# Mutating a minibinder against the toxin HicA

The target was the toxin HicA from Eubacteriales, possibly a single domain of it.

Target sequence: MSTFIKFLLRLCRGPISNDISFDDMSRFLKSIGCSMRKKSGGSHRHFKHPDYEKTITLMENTAIRRYQINDVRELLEHLDMCPEEEE

Starting binder sequence: KKNKYKDLFRRMAREKMRELTPEEAKEANKYFKRYLETLEALEEEEEEIDEEEMEEIIEFFFKRFAKKVAKLAGNGGKKKFLKMLKKLLKKMKK

This is the structural model for those sequences.
């Protein structure tokens, strides 16, 4: 099974895990159309999708937190990329 | 060459949209563009995605798109369109 699809489905409805790295999440967000804003000082990284009004903020030097996963899940639901479970 | 999967998705999606009124097609086009742009990014940024993985991703997004079209039209056989997609992918492999 595709690594991309596995990762997407985990974010859509899998249990919240603490083993998602910044690099994996950053690569995923770029794949679905997000762009990262110009780096500034510090560890904050801001991702924007043209079809979504909110900015996703991640921390480069820390593990991805539960609230950040929920933020990404909301983005995916807004983009209509999460399949329903009834299938 | 590089864009064969994007072009396949484009053809399949446009065929499905022929079932819609112009107003329904306008709404469906929003999702069509979104999924197409994602497939394009994956083809361009992941040189190491093999054909089998790309076929799975295309099938995933086409299934999403077909379901959206079915909701707009009140009718739709997503399984029928998935079978057509698989047939076309087989032709591309030889």
């Amino acid at each position: 099974m595709s690594t991309f699809i596995k990762f997407l489905l985990r974010l859509c409805r899998g249990p919240i895990s603490n083993d998602i790295s910044f690099d994996d999440m950053s690569r995923f967000l770029k794949s679905i159309g997000c762009s990262m804003r110009k780096k500034s000082g510090g560890s904050h990284r801001h991702f924007k999708h043209p079809d979504y009004e909110k900015t996703i903020t991640l921390m480069e030097n820390t593990a991805i937190r539960r609230y950040q996963i929920n933020d990404v899940r909301e983005l995916l639901e807004h983009l209509d990329m999460c399949p329903e479970e009834e299938e | 060459k590089k864009n064969k999967y994007k072009d396949l998705f484009r053809r399949m999606a446009r065929e499905k949209m022929r079932e819609l009124t112009p107003e329904e097609a306008k709404e469906a086009n929003k999702y069509f563009k979104r999924y197409l742009e994602t497939l394009e990014a994956l083809e361009e940024e992941e040189e190491e995605i093999d054909e089998e993985e790309m076929e799975e991703i295309i099938e995933f997004f086409f299934k999403r798109f077909a379901k959206k079209v079915a909701k707009l039209a009140g009718n739709g056989g997503k399984k029928k369109f998935l079978k057509m997609l698989k047939k076309l992918l087989k032709k591309m492999k030889k």

All structures and outcomes here were computed by a predictive model, and no binding was measured.

## Design 1

Glu56Asp, in binder helix 3, was predicted to be damaging. The glutamate had packed against target Met1 and hydrogen-bonded to the backbone of target Ser2. Aspartate, one methylene shorter, only grazed them, and binder Glu53 also lost its hydrogen bond to Ser2. Reach may have mattered in this setting. The starting sequence remained the template, the best design so far.

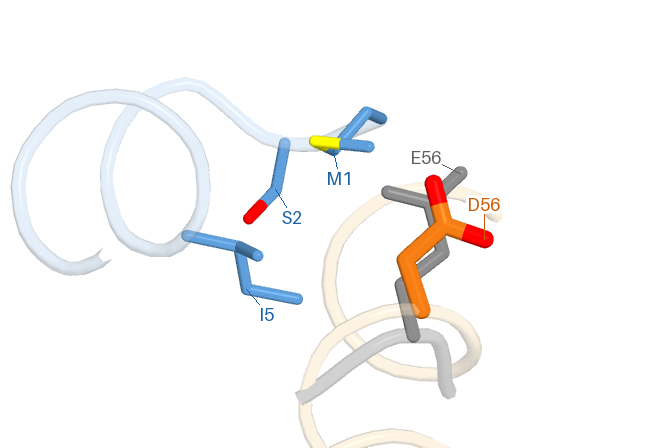
Glu56Asp beside target Met1, Ser2 and Ile5, with the old side chain gray, the new one orange and target residues blue. The close-ups each come from a single predicted structure, whose polar contacts are dashed; the text counts only contacts that most of the models share.

## Design 2

Ala41Asn, Glu53Thr and Phe60Met together gave a poorer predicted binder, which was set aside. The model could not place it reliably, so its contacts were unknown. In the template, binder Ala41 had brushed target Ser31, Glu53 had hydrogen-bonded to target Ser2 and Thr3, and Phe60 had rested on target Ile5, Leu8 and Pro83. Flexible methionine may have covered that hydrophobic patch less well than a ring, but no mutation could be blamed individually.

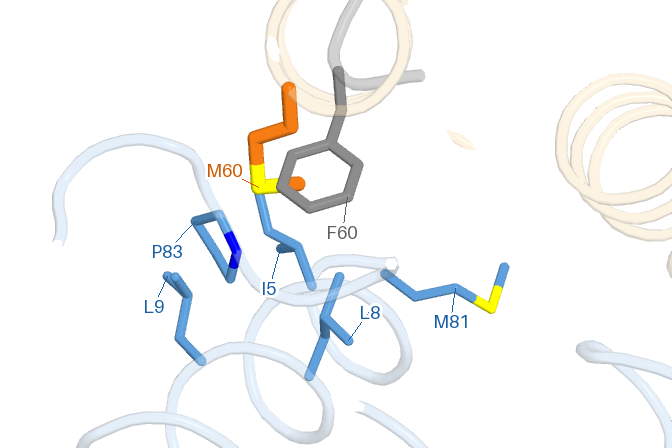
Phe60Met with target Ile5, Leu8, Leu9, Met81 and Pro83.

## Design 3

Ala41Ile, in binder helix 2, was predicted to be advantageous. Where alanine had hardly reached target Ser31, isoleucine packed against it. The larger, branched side chain probably filled spare room beside this target helix. This design became the template.

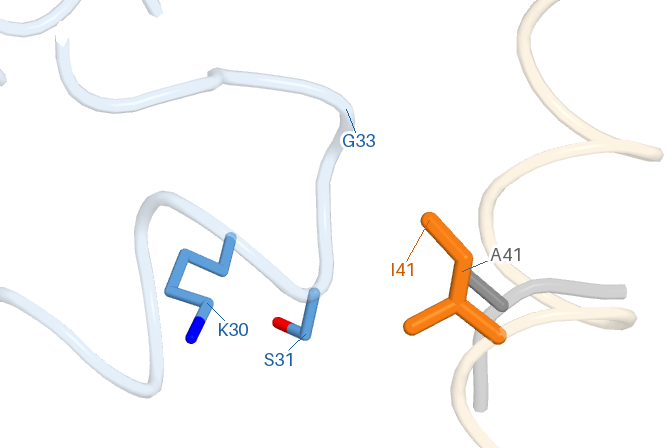
Ala41Ile near target Lys30, Ser31 and Gly33.

## Design 4

Combining Thr38Val, Phe60Tyr and Lys68Val produced a better predicted binder. Binder Val38 kept threonine's contact with target Ile32 and added target Phe4, a nonpolar setting suited to a methyl in place of a hydroxyl. Binder Tyr60 still lay on target Ile5 and Leu8, no longer on Pro83, and made a new hydrogen bond to the backbone of target Met81.

Binder Val68 gave up lysine's salt bridge to target Asp80, while binder Arg64 moved its backbone hydrogen bond from target Asp80 to Cys82. The gains at 38 and 60 plausibly outweighed the lost bridge, though none was tested alone. All three mutations entered the template.

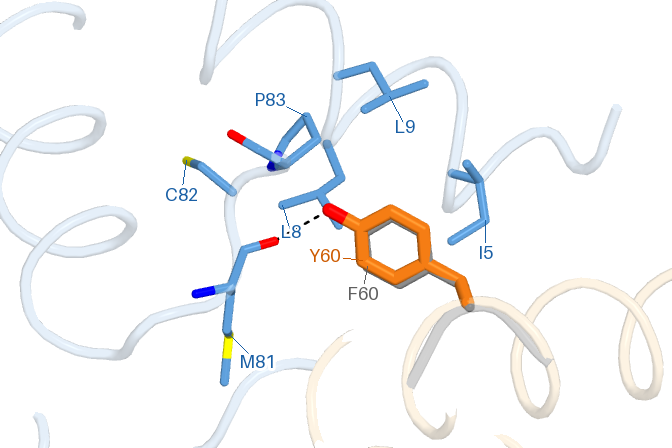
Phe60Tyr among target Ile5, Leu8, Leu9, Met81, Cys82 and Pro83.

## Design 5

Tyr35Lys, in binder helix 2, was predicted to be severely damaging and was dropped. Tyrosine had hydrogen-bonded to the backbone of target Asp80. Lysine did too, and added a salt bridge to Asp80 and a bond to the target Leu79 backbone. However, binder Arg34 shifted its backbone bond from target Leu79 to His78 and left target Met81, and binder Lys67 came off target Glu84. The extra polar contacts did not predict the result; perhaps the tyrosine ring had helped hold its neighbours in position.

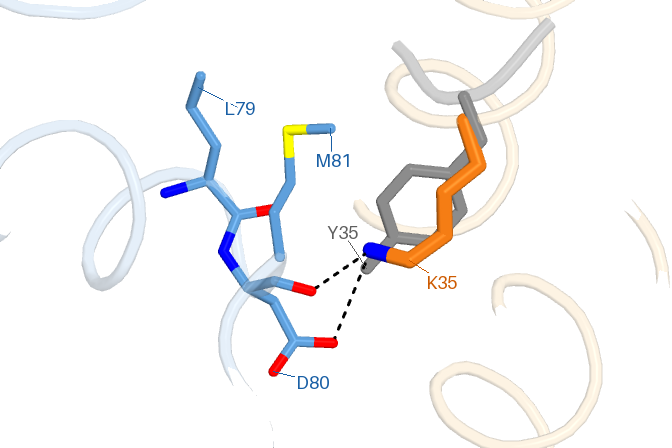
Tyr35Lys next to target Leu79, Asp80 and Met81.

## Design 6

With Tyr35Asn, Val38Asn and Glu53Phe, the design was a far poorer predicted binder, and the template stood. No dependable arrangement of the complex emerged. Asparagine may have been too short to replace binder Tyr35 at target Asp80, and too polar to replace Val38 against target Phe4 and Ile32. Phenylalanine's side chain also lacked the hydrogen-bonding ability of binder Glu53, which had bonded to the target Thr3 backbone.

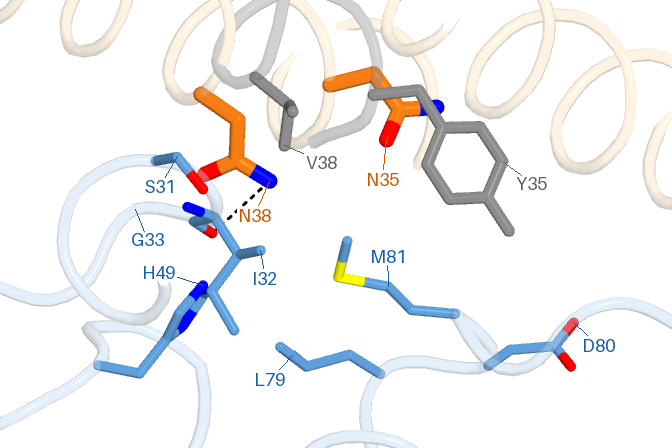
Val38Asn and Tyr35Asn with target residues including Ile32, Leu79, Asp80 and Met81.

## Design 7

Glu56Asp, made on the current template, was predicted to be tolerated. Aspartate lost the packing on target Met1 but this time held the hydrogen bond to the target Ser2 backbone. Keeping that bond may explain the difference from Design 1, suggesting that the cost of a shorter side chain depended on the surrounding interface. The template kept Glu56.

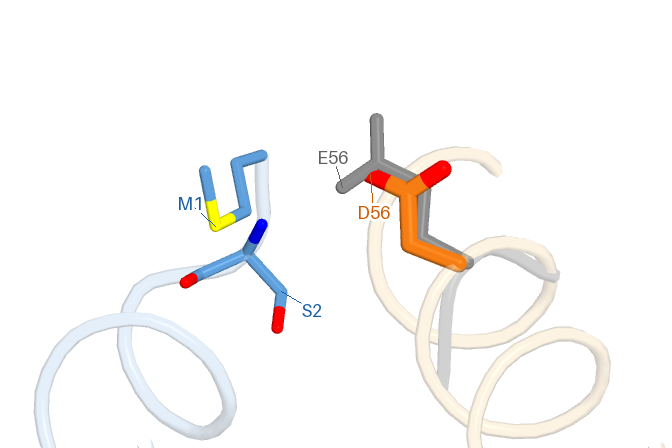
Glu56Asp beside target Met1 and Ser2.

## Design 8

Tyr31Thr, in binder helix 2, made little predicted difference. Tyrosine had leaned on target Asp80, which the smaller threonine scarcely met. Nearby, binder Tyr35 gained packing on target Met81, binder Val68 settled against Asp80, and binder Arg64 traded its Asp80 salt bridge for a backbone hydrogen bond. These adjustments may have made up for the missing ring. The mutation was not carried forward.

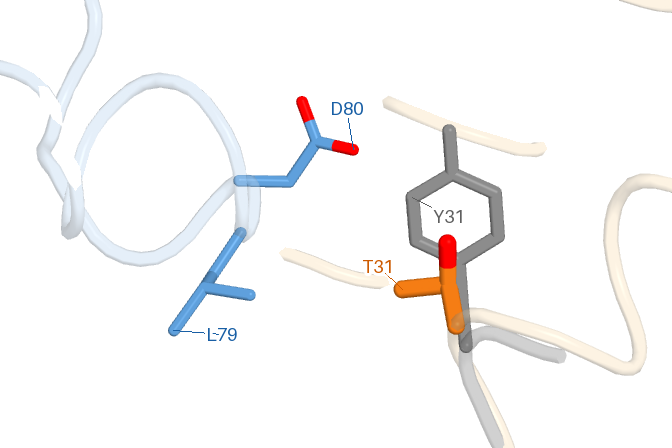
Tyr31Thr near target Leu79 and Asp80.

## Design 9

The helix 3 mutations Phe61Arg, Lys67Ser and Lys71Ser were predicted to be highly damaging as a group, and were discarded. The binder's position on the target became uncertain. Binder Phe61 had packed on target Phe4 and Met81, an oily site where arginine's charge would probably be costly. The serines also removed both positive charges beside target Glu84, which binder Lys67 had touched and Lys71 had salt-bridged.

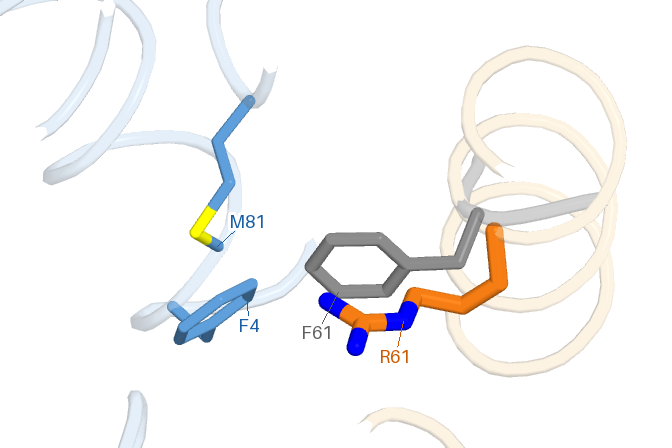
Phe61Arg with target Phe4 and Met81.

## Design 10

Ile57Ala, in binder helix 3, yielded a poorer predicted binder. Isoleucine had fitted against target Ser2, Phe4 and Ile5, whereas alanine made only glancing contact with Ile5. As the sole mutation, it pointed to a need for hydrophobic bulk at the start of this target helix. Ile57 was retained.

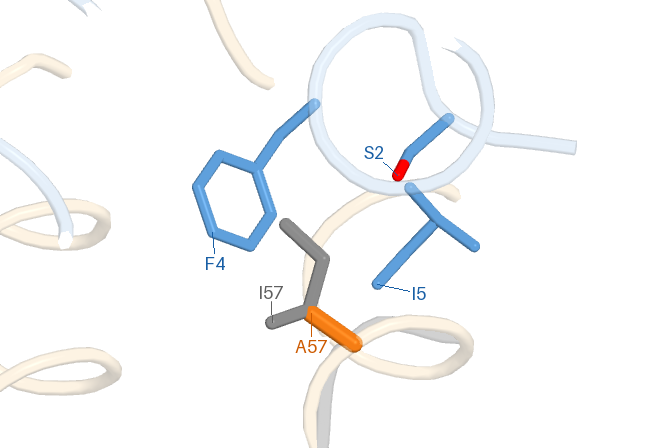
Ile57Ala facing target Ser2, Phe4 and Ile5.

## Design 11

Arg34Tyr, Glu37Asp and Leu42Asp, all in binder helix 2, made a much poorer predicted binder and were not adopted. The model did not settle on a trustworthy complex. Binder Arg34 had formed a salt bridge with target Asp51, bonded to the target Leu79 backbone and packed on target Met81; uncharged tyrosine could not supply the bridge. Binder Asp42 put a charge where leucine had met target Phe4. Either seemed a likelier cause than shortening Glu37, which had only skimmed target Gly33.

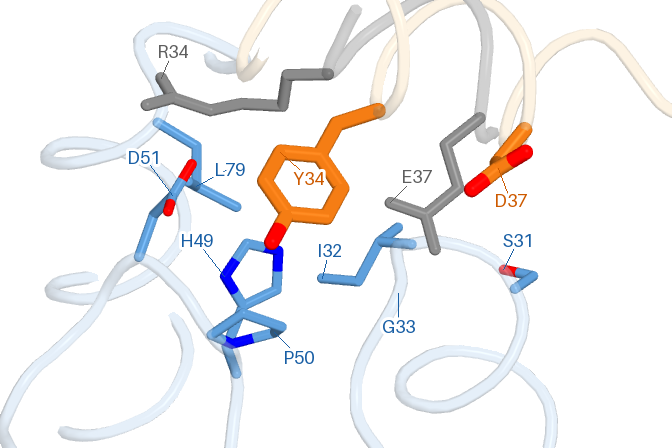
Arg34Tyr and Glu37Asp with target residues including Gly33, Asp51 and Leu79.

## Design 12

Tyr35His, Glu46Gln and Glu53Asp were jointly predicted to be very damaging, leaving the template unchanged. Binder His35 lost tyrosine's bond to the target Asp80 backbone, and binder Arg34 lost its hold on target Leu79's backbone and on Met81. Binder Asp53 still touched target Ser2 but no longer bonded to Thr3, while loop position 46 went from marginal contact to none that persisted. The disturbance of Arg34 echoed Design 5, casting suspicion on position 35.

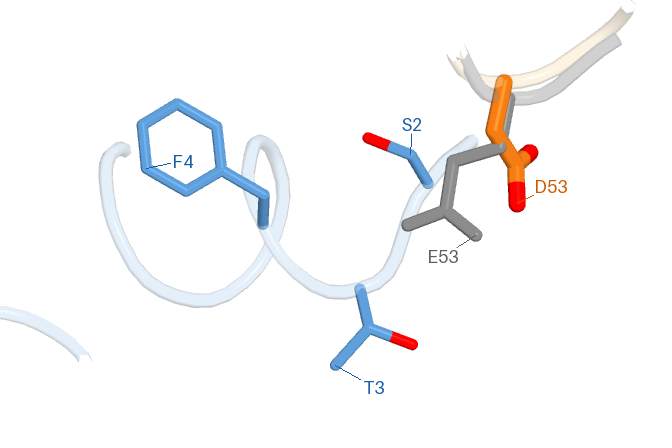
Glu53Asp beside target Ser2, Thr3 and Phe4.

## Design 13

A far poorer predicted binder resulted from Arg34Ala, Glu37Leu and Glu53Arg, and none was kept. Its placement was too doubtful for contacts to be read. Alanine at binder position 34 had neither the charge to pair with target Asp51 nor the length to reach target Leu79 and Met81. That loss was a plausible cause, although the charge reversal beside target Ser2 and the new leucine near target Gly33 could have contributed.

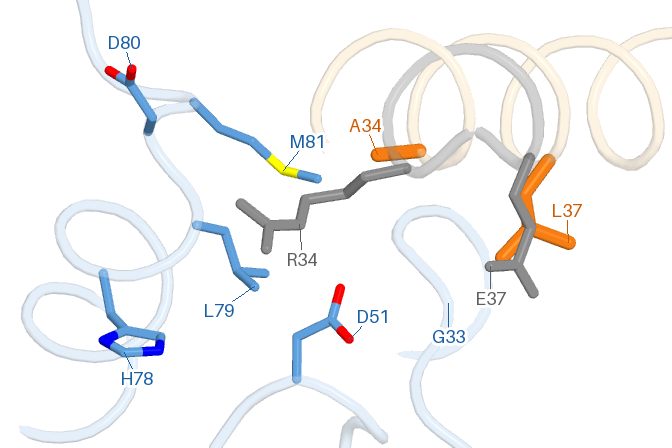
Arg34Ala and Glu37Leu, laid onto the template's pose, with target residues including Gly33, Asp51, Leu79 and Met81.

## Design 14

Leu42Phe, Glu56Leu and Tyr60Phe were predicted to be strongly damaging in combination, so the template stayed. Again the model found no convincing fit. The mutations at binder positions 56 and 60 removed polar groups from residues that had bonded to the backbones of target Ser2 and Met81, respectively, and binder Phe42 may have crowded target Phe4. Earlier templates had worked with Phe60, so that reversal alone seemed an incomplete explanation.

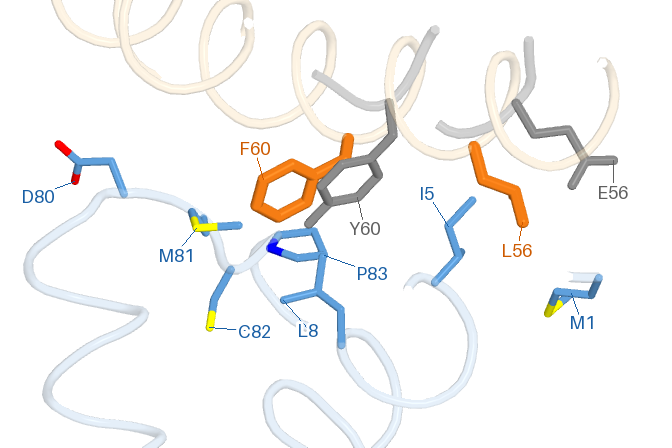
Tyr60Phe and Glu56Leu with target residues including Met1, Ile5, Leu8 and Met81.

## Design 15

Tyr31Thr, Glu37Arg and Ile41Thr were predicted to be tolerated together. Binder Thr31 largely withdrew from target Asp80, with Tyr35 and Arg64 adjusting as in Design 8. Binder Arg37 made no lasting target contact, consistent with a peripheral site. Binder Thr41 packed on target Ser31 as isoleucine had, suggesting that a smaller branched side chain could serve. With no clear gain, the template was kept.

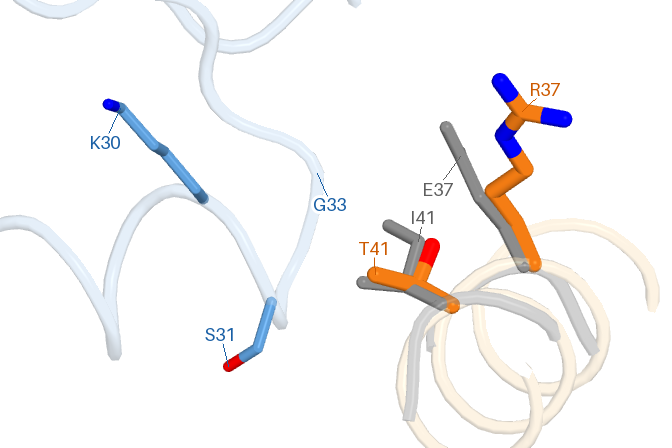
Ile41Thr and Glu37Arg near target Lys30, Ser31 and Gly33.

## Design 16

Introducing Glu46Asp, Tyr60Ile and Arg64Leu gave a much poorer predicted binder, which was abandoned. Binder Ile60 held target Ile5 but lost Leu8 and the bond to the Met81 backbone. Binder Leu64 packed on target Met81, giving up arginine's salt bridge to Asp80 and bond to Cys82. Binder Lys71 also lost its bridge to target Glu84, binder Glu53 lost its bond to target Thr3, and Asp46 stayed clear of the target. Aliphatic side chains apparently matched the charges and backbone groups of the target's C-terminal loop poorly.

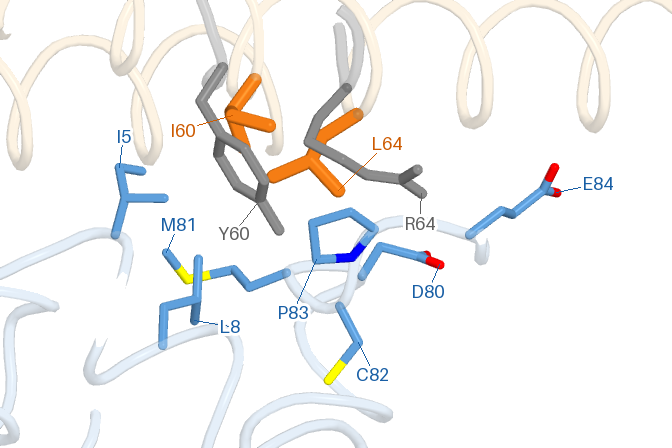
Arg64Leu and Tyr60Ile with target residues including Ile5, Leu8, Asp80, Met81 and Cys82.

## Design 17

Glu53Ile, in binder helix 3, was predicted to be neutral. Isoleucine kept the packing on target Ser2 without glutamate's bond to the target Thr3 backbone, and binder Glu56 replaced Ile57 against Ser2. That bond therefore appeared dispensable, making its loss a weaker explanation for the outcomes of Designs 6, 12 and 13. Glu53 stayed in the template.

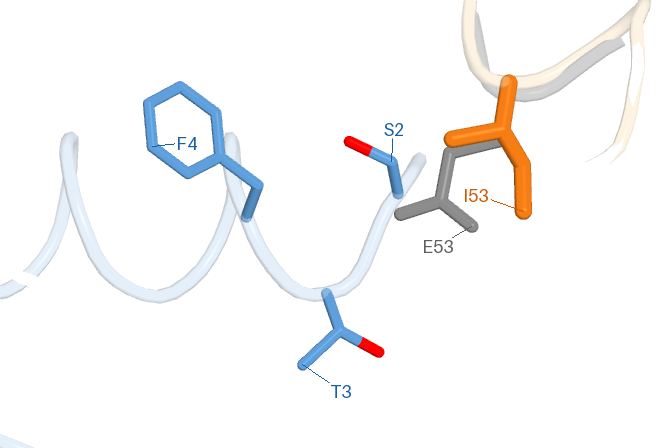
Glu53Ile beside target Ser2, Thr3 and Phe4.

## Design 18

Leu36Ala, Leu42His and Phe81Arg together gave a better predicted binder. Binder His42 packed on target Phe4 as leucine had, offering a compact, polar ring to an aromatic partner. Binder positions 36 and 81 had no sustained target contact before or after, and binder Glu56 took over from Ile57 at target Ser2. The contacts did not explain the gain, which might have involved the binder's own fold. All three mutations were carried forward.

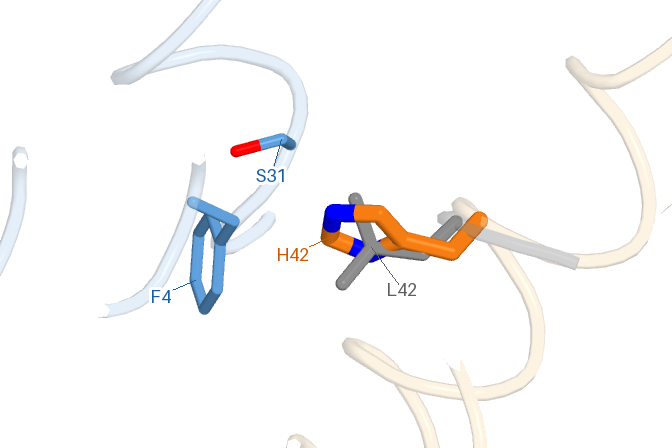
Leu42His with target Phe4 and Ser31.

## The best design

Design 18 was the best overall, a far better predicted binder than the starting sequence, with a confidently modelled interface. It carried Leu36Ala, Thr38Val, Ala41Ile, Leu42His, Phe60Tyr, Lys68Val and Phe81Arg.

Final binder sequence: KKNKYKDLFRRMAREKMRELTPEEAKEANKYFKRYAEVLEIHEEEEEEIDEEEMEEIIEYFFKRFAKVVAKLAGNGGKKKRLKMLKKLLKKMKK

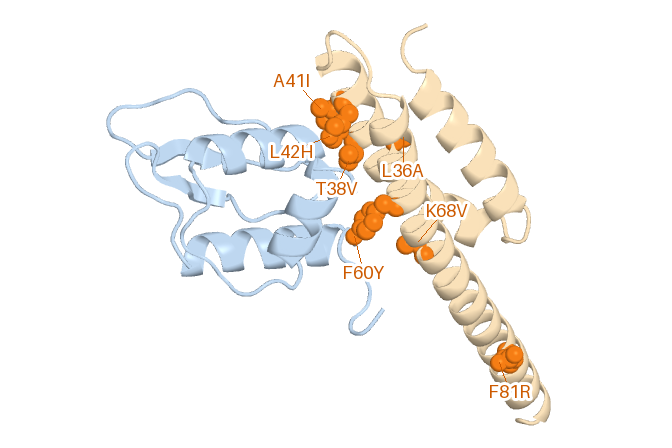
The final complex, with the target pale blue, the binder pale orange and side chains differing from the start as orange spheres.

## What the predictions favored against HicA

The predictions favored hydrophobic cover over target Phe4, Ile5, Leu8, Ile32 and Met81, supplied by binder Val38, Ile57, Tyr60 and Phe61. Tyr60 combined that packing with a backbone hydrogen bond. Target Phe4 accepted leucine or histidine at binder position 42, and a branched side chain at 41 suited target Ser31.

Around this patch, they favored long, positively charged side chains opposite the target's acids: binder Arg34 at Asp51, Arg64 at Asp80 and Lys71 at Glu84. Binder Tyr35 was best kept at the target Asp80 backbone, along with a residue at 56 that bonded to the target Ser2 backbone. Binder positions 31, 37 and 53 were more forgiving.

The clearest changes to avoid were shrinking Ile57 and replacing Tyr35, even with a lysine that gained a salt bridge. Removing Arg34 or Arg64, or placing charged or amide side chains at 61, 42 or 38 against target Phe4, also accompanied large predicted losses, though only in combination with other mutations.